Q: The target is a recombinase, with this sequence: MAYEKLVTSVDDLHEISGYAHDHFEQGGGPLKVRITNSGKRSLSQNSLMWKWLTEIAEQTKEKGYGSYDSEDMHEYFKDKFCTDKALTIGKTTIQVKSTKKLDKGEMTFYMNQIHQWAVNAGFRLSMPEDSEYMKLMQSQNM

The starting binder is a nanobody, with this sequence: QVQLVESGGGLVQAGGSLRLSCAASGSTDVIFDSGWYRQAPGKQRELVAAIRVSGRTNYADSVKGRFTLSRDNAKNTVYLQMNSLKPEDTAVYYCNVNQGRDYWGQGTQVTVSS

Predicted starting complex, target first:
Amino acid sequence: MAYEKLVTSVDDLHEISGYAHDHFEQGGGPLKVRITNSGKRSLSQNSLMWKWLTEIAEQTKEKGYGSYDSEDMHEYFKDKFCTDKALTIGKTTIQVKSTKKLDKGEMTFYMNQIHQWAVNAGFRLSMPEDSEYMKLMQSQNM
Amino acid sequence: QVQLVESGGGLVQAGGSLRLSCAASGSTDVIFDSGWYRQAPGKQRELVAAIRVSGRTNYADSVKGRFTLSRDNAKNTVYLQMNSLKPEDTAVYYCNVNQGRDYWGQGTQVTVSS
């Protein structure tokens, strides 16, 4: 049950201190902290997608559209942009929308549509240069 | 500046069915909550069915089990399937979307004869 955090900025250090605080508040024993220079660790497409959904949900509150959370945005964008996948149950085939069923290329295309929507609707999304999404977009252009 | 166009209303005998459609156009990028309201002559406008951003639906008690709300966000369209229609369902039906404020269609007449 080791806690591990990739630190990419000083702000990430606050999360580490929060973890330690909660650990001791719960009566935990001594902690051993390991800090190493690691190779860069990319955000997966799924992790970046959920970061985007959270950012959009917070901005809907700021913009006065309503009070929504990231799960609300997930269902909204799946219905709007996620391609159907066939699911066979016995002799019946139905169409479902699930981001878990998308391959990396399909996921990139899905996330591109969310990004274009955000630009058009005036939402800002984080675009970390060291993410799987950005690397896949760059490889397609090369 | 969303424009809403309802269709599918008309005259139907009691026990019959109708399917209403509401197509949104214009600035449709941020349509989260939508639904259907109705207004009978001399009565206040009342909620019939709503669909939340999450896809969850809720219905007026008077239509539960008879009406089904669905949506297609790729087409910015919501549908109301109305089954087992009763004369009491006679009203003008209005599509509604909410983008921080309410937008309304011009309405479509539904008349259920006995």

Where do the two meet?

A: On a mostly helical patch of the target, where Tyr65, Tyr68, Met73, Tyr76 and Trp117 offer aromatic and hydrophobic surface, and Asp72, Asp79 and Lys80 add charge. The binder's CDR1 loop lies against the aromatics, joined by Val53 of CDR2 and Gln99 of CDR3, while its framework reaches the target's Asp79 and Lys80. Numbering is sequential along each chain and follows no antibody scheme. All structures and outcomes here are computed, not measured.

Q: How would histidine in place of the binder's Phe32 change the interaction?

A: It likely wouldn't change it, by the prediction. Phe32, in CDR1, nestles among the target's Thr60, Tyr65, Tyr68, Met73, Tyr76 and Trp117, whereas histidine only grazes Tyr68. The binder's Ile31 gives up a backbone hydrogen bond to Tyr76 and instead rests against Tyr68, Met73 and Tyr76, which may compensate. The starting sequence remains the working design, on which the next round builds.

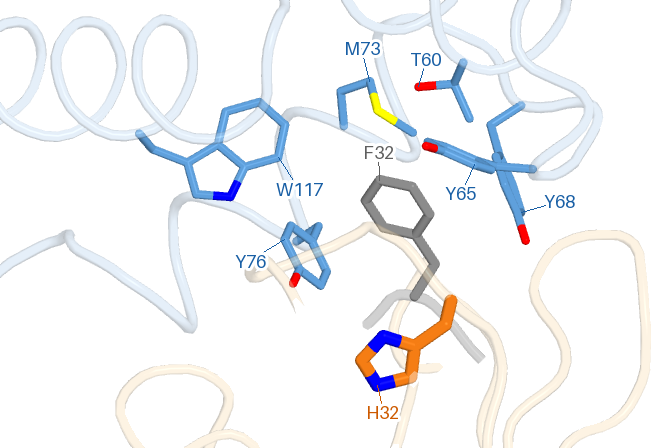
Histidine (orange) in place of Phe32 (gray), with target residues including Tyr68, Tyr76 and Trp117 in blue. Dashes in these pictures mark polar contacts in a single prediction; the text counts only contacts that most of the models share.

Q: Can you tell me whether leucine in place of the binder's Asp33 improves affinity?

A: No, predicted affinity drops sharply. This CDR1 aspartate lies against the target's Tyr68 and hydrogen-bonds to it, and with leucine the binder cannot be placed reliably. The loop may need a small, charged side chain here. Asp33 stays.

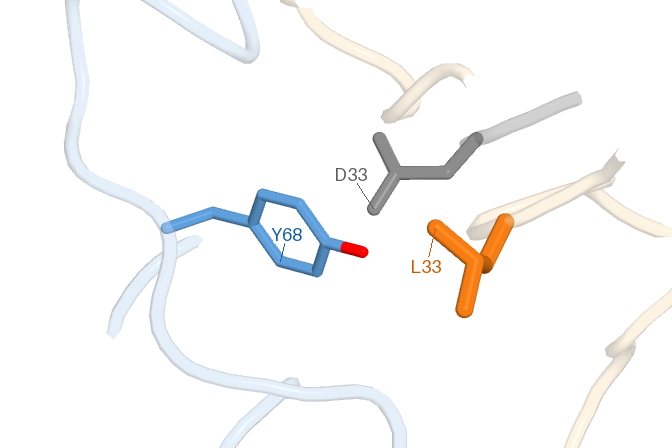
Leucine in place of Asp33, with the target's Tyr68.

Q: Does phenylalanine in place of the binder's Gln99 sacrifice binding strength?

A: Yes, predicted strength is sacrificed. Gln99 leans on Tyr65, in a target loop, while the variant has no dependable binding arrangement. An aromatic ring can stack with tyrosine, but this one may be too bulky or rigid for the space. The replacement is dropped.

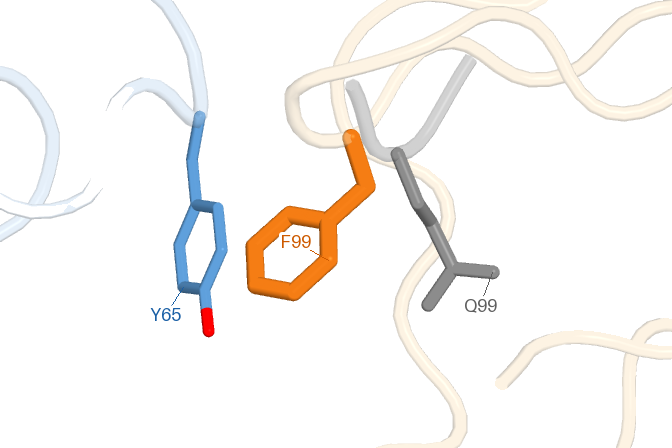
Phenylalanine in place of Gln99, with the target's Tyr65.

Q: Would you expect isoleucine in place of that same Gln99 to loosen the binder's hold?

A: No, the modelled hold is about the same. Isoleucine just brushes the target's Gly64 and Tyr65, so glutamine's closer contact with Tyr65 seems dispensable when another medium-sized side chain stands in. With nothing gained, the working design keeps glutamine.

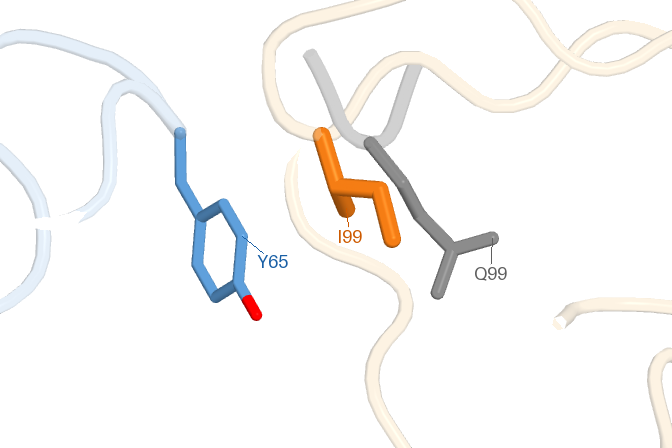
Isoleucine in place of Gln99, with the target's Tyr65.

Q: What would lysine in place of the binder's Ile31 do to the interaction?

A: It would weaken it greatly, according to the prediction. Ile31 hydrogen-bonds through its backbone to the target's Tyr76, and the lysine variant finds no convincing position. Lysine has the same backbone, so the likelier trouble is a charged side chain so near a hydrophobic surface. Ile31 stays.

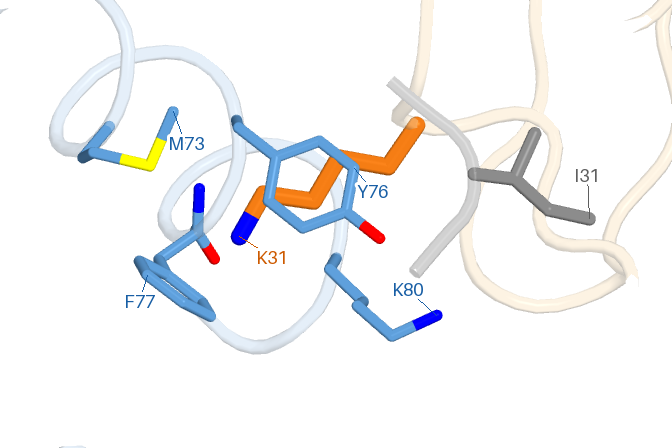
Lysine in place of Ile31, laid onto the earlier design's pose, with the target's Met73, Tyr76, Phe77 and Lys80.

Q: Does leucine in place of the binder's Val53 improve affinity?

A: No, computed affinity drops. Val53 fits against the target's Tyr68, Asp72 and Tyr76, but the leucine complex is too uncertain to read. Both side chains are hydrophobic, which suggests that valine's shorter shape matters. Valine is retained.

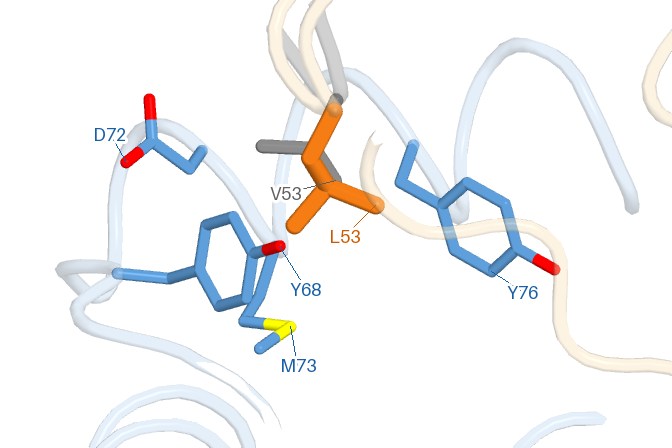
Leucine in place of Val53, with the target's Tyr68, Asp72, Met73 and Tyr76.

Q: Is strength sacrificed when the binder has both glutamine in place of Asp29 and leucine in place of Val53?

A: Yes, predicted strength falls. In the working design, Asp29 of CDR1 makes a backbone hydrogen bond to the target's Trp117, and Val53 has the contacts just described. The variant gives no trustworthy structure for comparison. Leucine is unfavorable alone, so glutamine evidently fails to rescue it, though its own effect is unknown. Neither is kept.

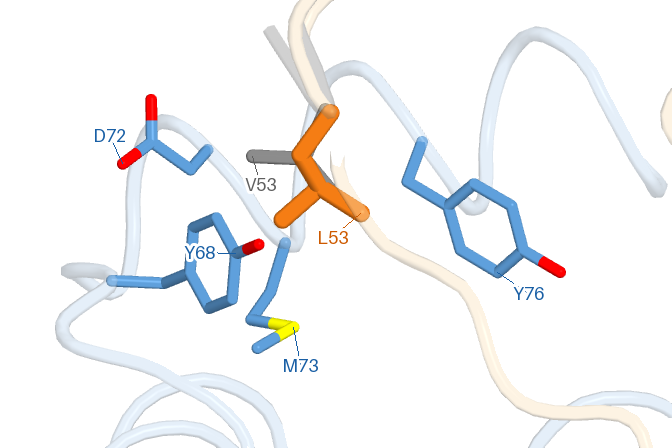
Leucine in place of Val53 in the paired variant, with the target's Tyr68, Asp72, Met73 and Tyr76.

Q: Would you expect alanine in place of the binder's Phe32 to loosen the hold?

A: No, it is predicted to tighten it. Alanine surrenders the ring's broad contact with the aromatic patch and only skims the target's Tyr68, and the binder's Asp33 loses its hydrogen bond and packing with that tyrosine. Meanwhile the binder's Ile31 trades its backbone hydrogen bond for packing against the target's Tyr68, Met73 and Tyr76.

Histidine brings the same shift of Ile31 without a gain, so the shift is not the whole explanation. Perhaps the rearranged loop accommodates a small side chain more comfortably. Ala32 enters the working design.

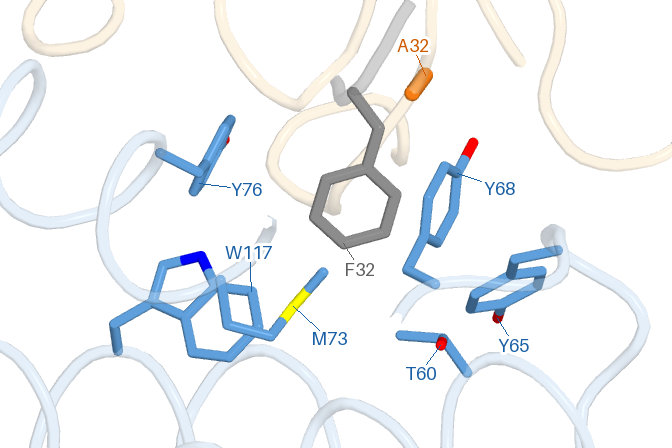
Alanine in place of Phe32, with the target's Thr60, Tyr65, Tyr68, Met73, Tyr76 and Trp117.

Q: How would the binder's interaction change with tryptophan in place of Thr28 and glycine in place of Ser54?

A: The pair would strengthen it, by the prediction. Thr28, in CDR1, has no consistent contact, whereas tryptophan reaches the target's Ala121. In CDR2, glycine sits lightly by the target's Asp72 and Glu75, as serine does. Added hydrophobic contact and a freer backbone are both plausible causes, and this round cannot separate them. Both replacements are carried forward.

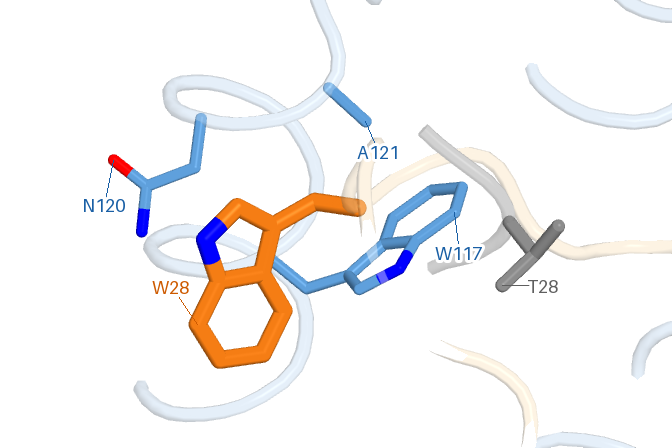
Tryptophan in place of Thr28, with the old binder laid onto the new pose beside the target's Trp117, Asn120 and Ala121.

Q: Can you say whether serine in place of the binder's Gln99 improves affinity?

A: No, modelled affinity drops. Glutamine's packing against the target's Tyr65 gives way to glancing contact with Gly64 and Tyr65. Isoleucine has similarly light contact at no cost in the earlier design, so contacts alone don't explain this. Serine may simply be too small. Gln99 stays.

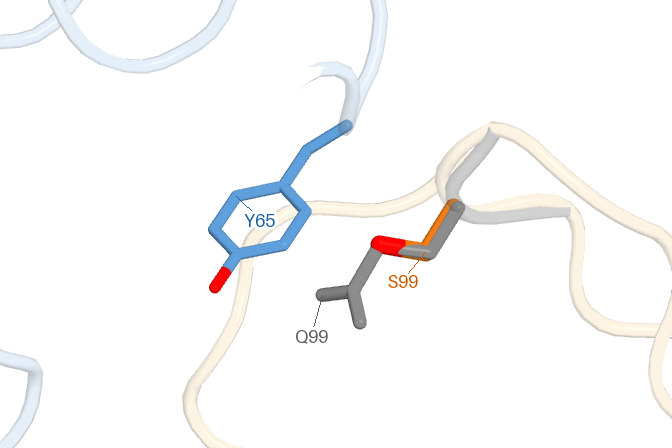
Serine in place of Gln99, with the target's Tyr65.

Q: Does the binder sacrifice strength with asparagine in place of Asp33 and methionine in place of Gly54?

A: Yes, a great deal of predicted strength is lost. Asp33 now only grazes the target's Tyr68, and Gly54 its Asp72 and Glu75, yet the variant has no reliable placement. Removing the charge or crowding the CDR2 loop could be responsible, and neither can be singled out. The working design is unchanged.

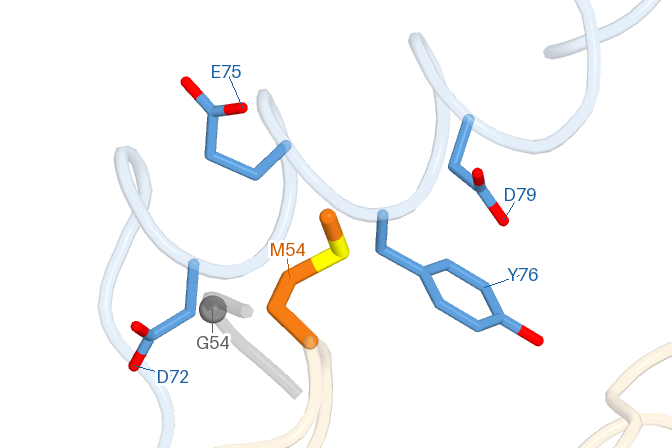
Methionine in place of Gly54, with the target's Asp72, Glu75, Tyr76 and Asp79.

Q: Would threonine in place of Ile31, together with alanine in place of Gly100, loosen the binder's hold?

A: Yes, the computed hold loosens greatly. Ile31 now sits among the target's Tyr68, Met73, Tyr76 and Trp117, and Gly100 of CDR3 forms a backbone-to-backbone hydrogen bond with the target's Tyr65. No credible complex emerges for the variant. The smaller, polar threonine may fill the hydrophobic patch poorly, or alanine may disturb the CDR3 backbone, or both. Neither is adopted.

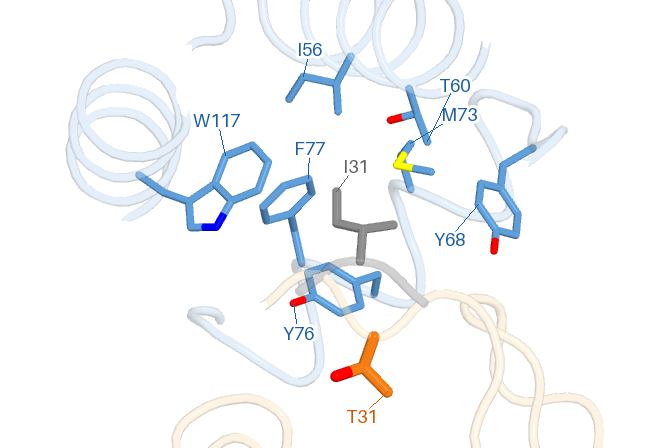
Threonine in place of Ile31, laid onto the earlier design's pose, with target residues including Tyr68, Met73, Tyr76 and Trp117.

Q: How would glutamate in place of the binder's Arg101 change the interaction?

A: It is expected to make little difference. Neither side chain at this CDR3 position keeps contact with the target, which probably explains why even a reversal of charge is tolerated. The working design retains arginine.

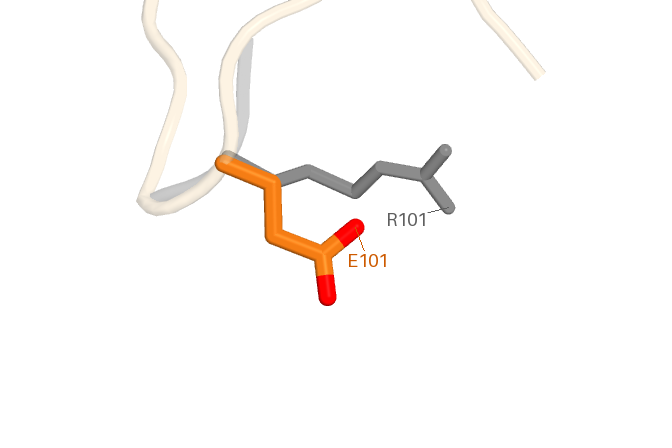
Glutamate in place of Arg101, with no target residue close enough to draw.

Q: Does proline in place of the binder's Gly54 improve affinity?

A: No, predicted affinity falls steeply. Glycine makes only faint contact with the target's Asp72 and Glu75, and with proline the binder's position becomes uncertain. Proline restricts the backbone and adds a ring, either of which could upset a loop lying so near a target helix. Gly54 stays.

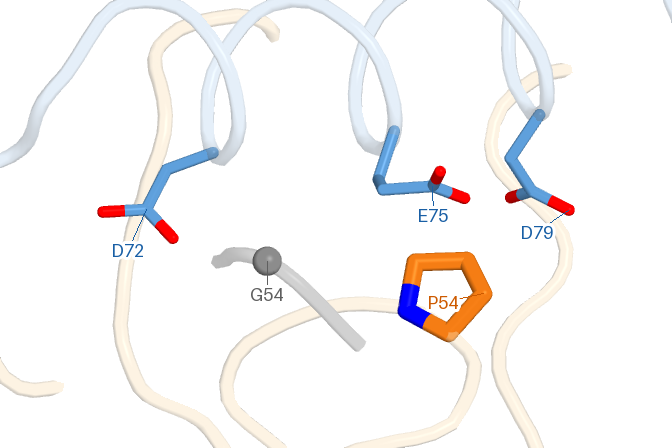
Proline in place of Gly54, laid onto the earlier design's pose, with the target's Asp72, Glu75 and Asp79.

Q: Do leucine in place of Gly54 and serine in place of Gly100 cost the binder strength?

A: Yes, the modelled loss is large. Gly54 lies by the target's Asp72 and Glu75, and Gly100 bonds to the backbone of its Tyr65, while the variant has no well-defined fit. Either glycine may be needed for its smallness or flexibility, but the pairing leaves the blame unassigned. Both glycines remain.

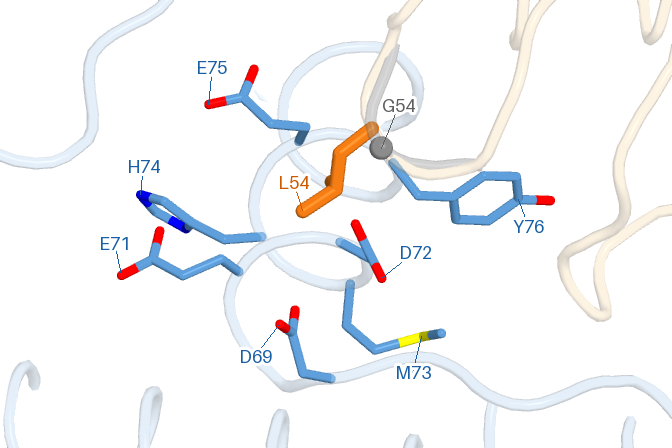
Leucine in place of Gly54, laid onto the earlier design's pose, with target residues including Glu71, Asp72 and Glu75.

Q: On the present working design, would you expect leucine in place of Val53 to loosen the hold?

A: Yes, the predicted hold loosens here too. Leucine keeps valine's contacts with the target's Tyr68, Asp72 and Tyr76, and adds Met73. The binder's Asp33 regains its hydrogen bond to Tyr68, but its framework Asn73 loses one to the backbone of Tyr76. The longer side chain may nudge the binder out of its best seating, so extra contact need not mean a better fit. Val53 stays.

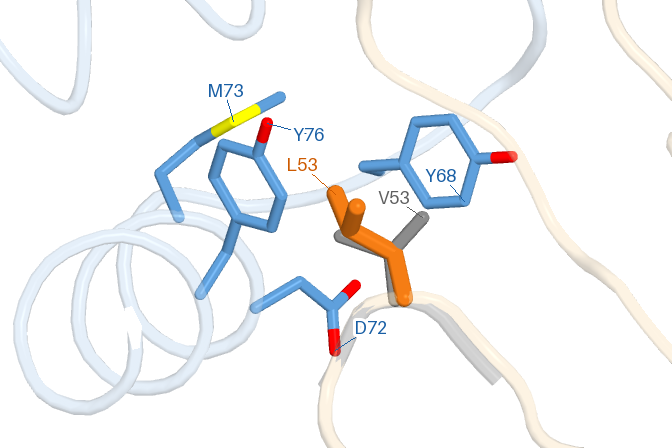
Leucine in place of Val53, with the target's Tyr68, Asp72, Met73 and Tyr76.

Q: How would arginine in place of the binder's Ser34 change the interaction?

A: It would strengthen it, according to the prediction. Neither serine nor arginine at this CDR1 position has a lasting contact with the target, so the contacts don't explain the gain. An effect on loop shape or a longer-range attraction to acidic target residues is conceivable. Arg34 joins the working design.

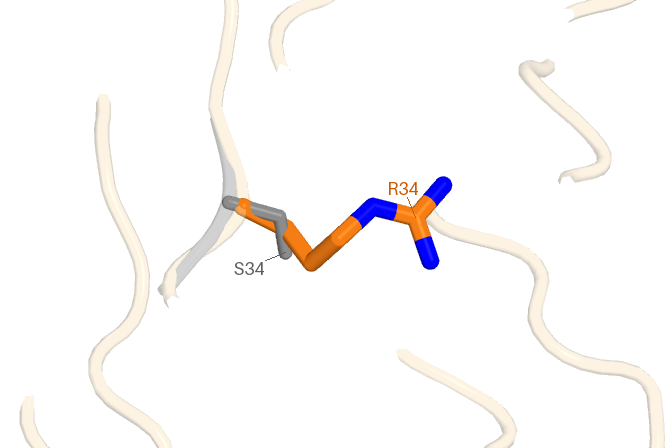
Arginine in place of Ser34, with no target residue close enough to draw.

Q: Which design comes out best overall?

A: The one with tryptophan in place of Thr28, alanine in place of Phe32, arginine in place of Ser34 and glycine in place of Ser54. It is predicted to bind far better than the start, and its interface is modelled with confidence.

Its sequence is: QVQLVESGGGLVQAGGSLRLSCAASGSWDVIADRGWYRQAPGKQRELVAAIRVGGRTNYADSVKGRFTLSRDNAKNTVYLQMNSLKPEDTAVYYCNVNQGRDYWGQGTQVTVSS

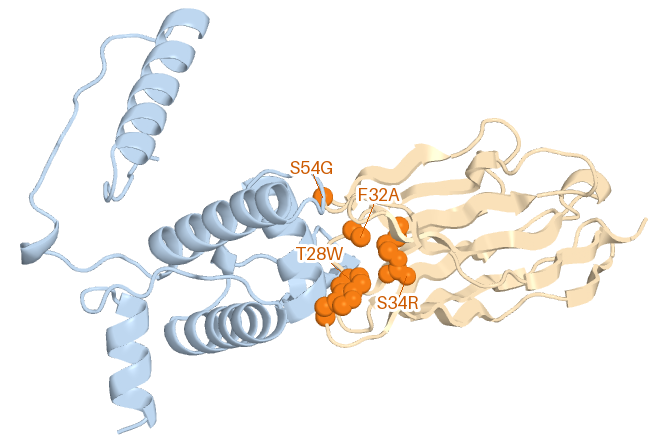
The whole final complex, with the target pale blue, the binder pale orange and the side chains that differ from the start as orange spheres.

Q: What does this target want from a binder?

A: The predictions favor a hydrophobic center, with the binder's Ile31 against the target's Met73, Tyr76 and Trp117, a small alanine beside it at 32, and a compact Val53 against the target's Tyr68, Asp72 and Tyr76. At the target's Tyr65, they favor a medium-sized side chain at binder position 99, alongside the backbone hydrogen bond from Gly100. The binder's Trp28 and Gly54 are supported as a pair, and Arg34 helps for reasons that remain unclear.

Polar contacts surround that center in the model. The binder's Asp29 forms a salt bridge with the target's Lys80 and a hydrogen bond to Trp117, and the backbone of its Val30 bonds to Tyr76. Its framework Asn73 and Asn76 hydrogen-bond along the target helix carrying Asp79 and Lys80. No round tests these positions individually.

The predictions argue against giving the binder lysine at 31, leucine at 33 or 53, proline at 54, or phenylalanine or serine at 99. Threonine at 31, asparagine at 33, bulky side chains at 54 and replacements of Gly100 also call for caution, though that evidence comes only from paired changes.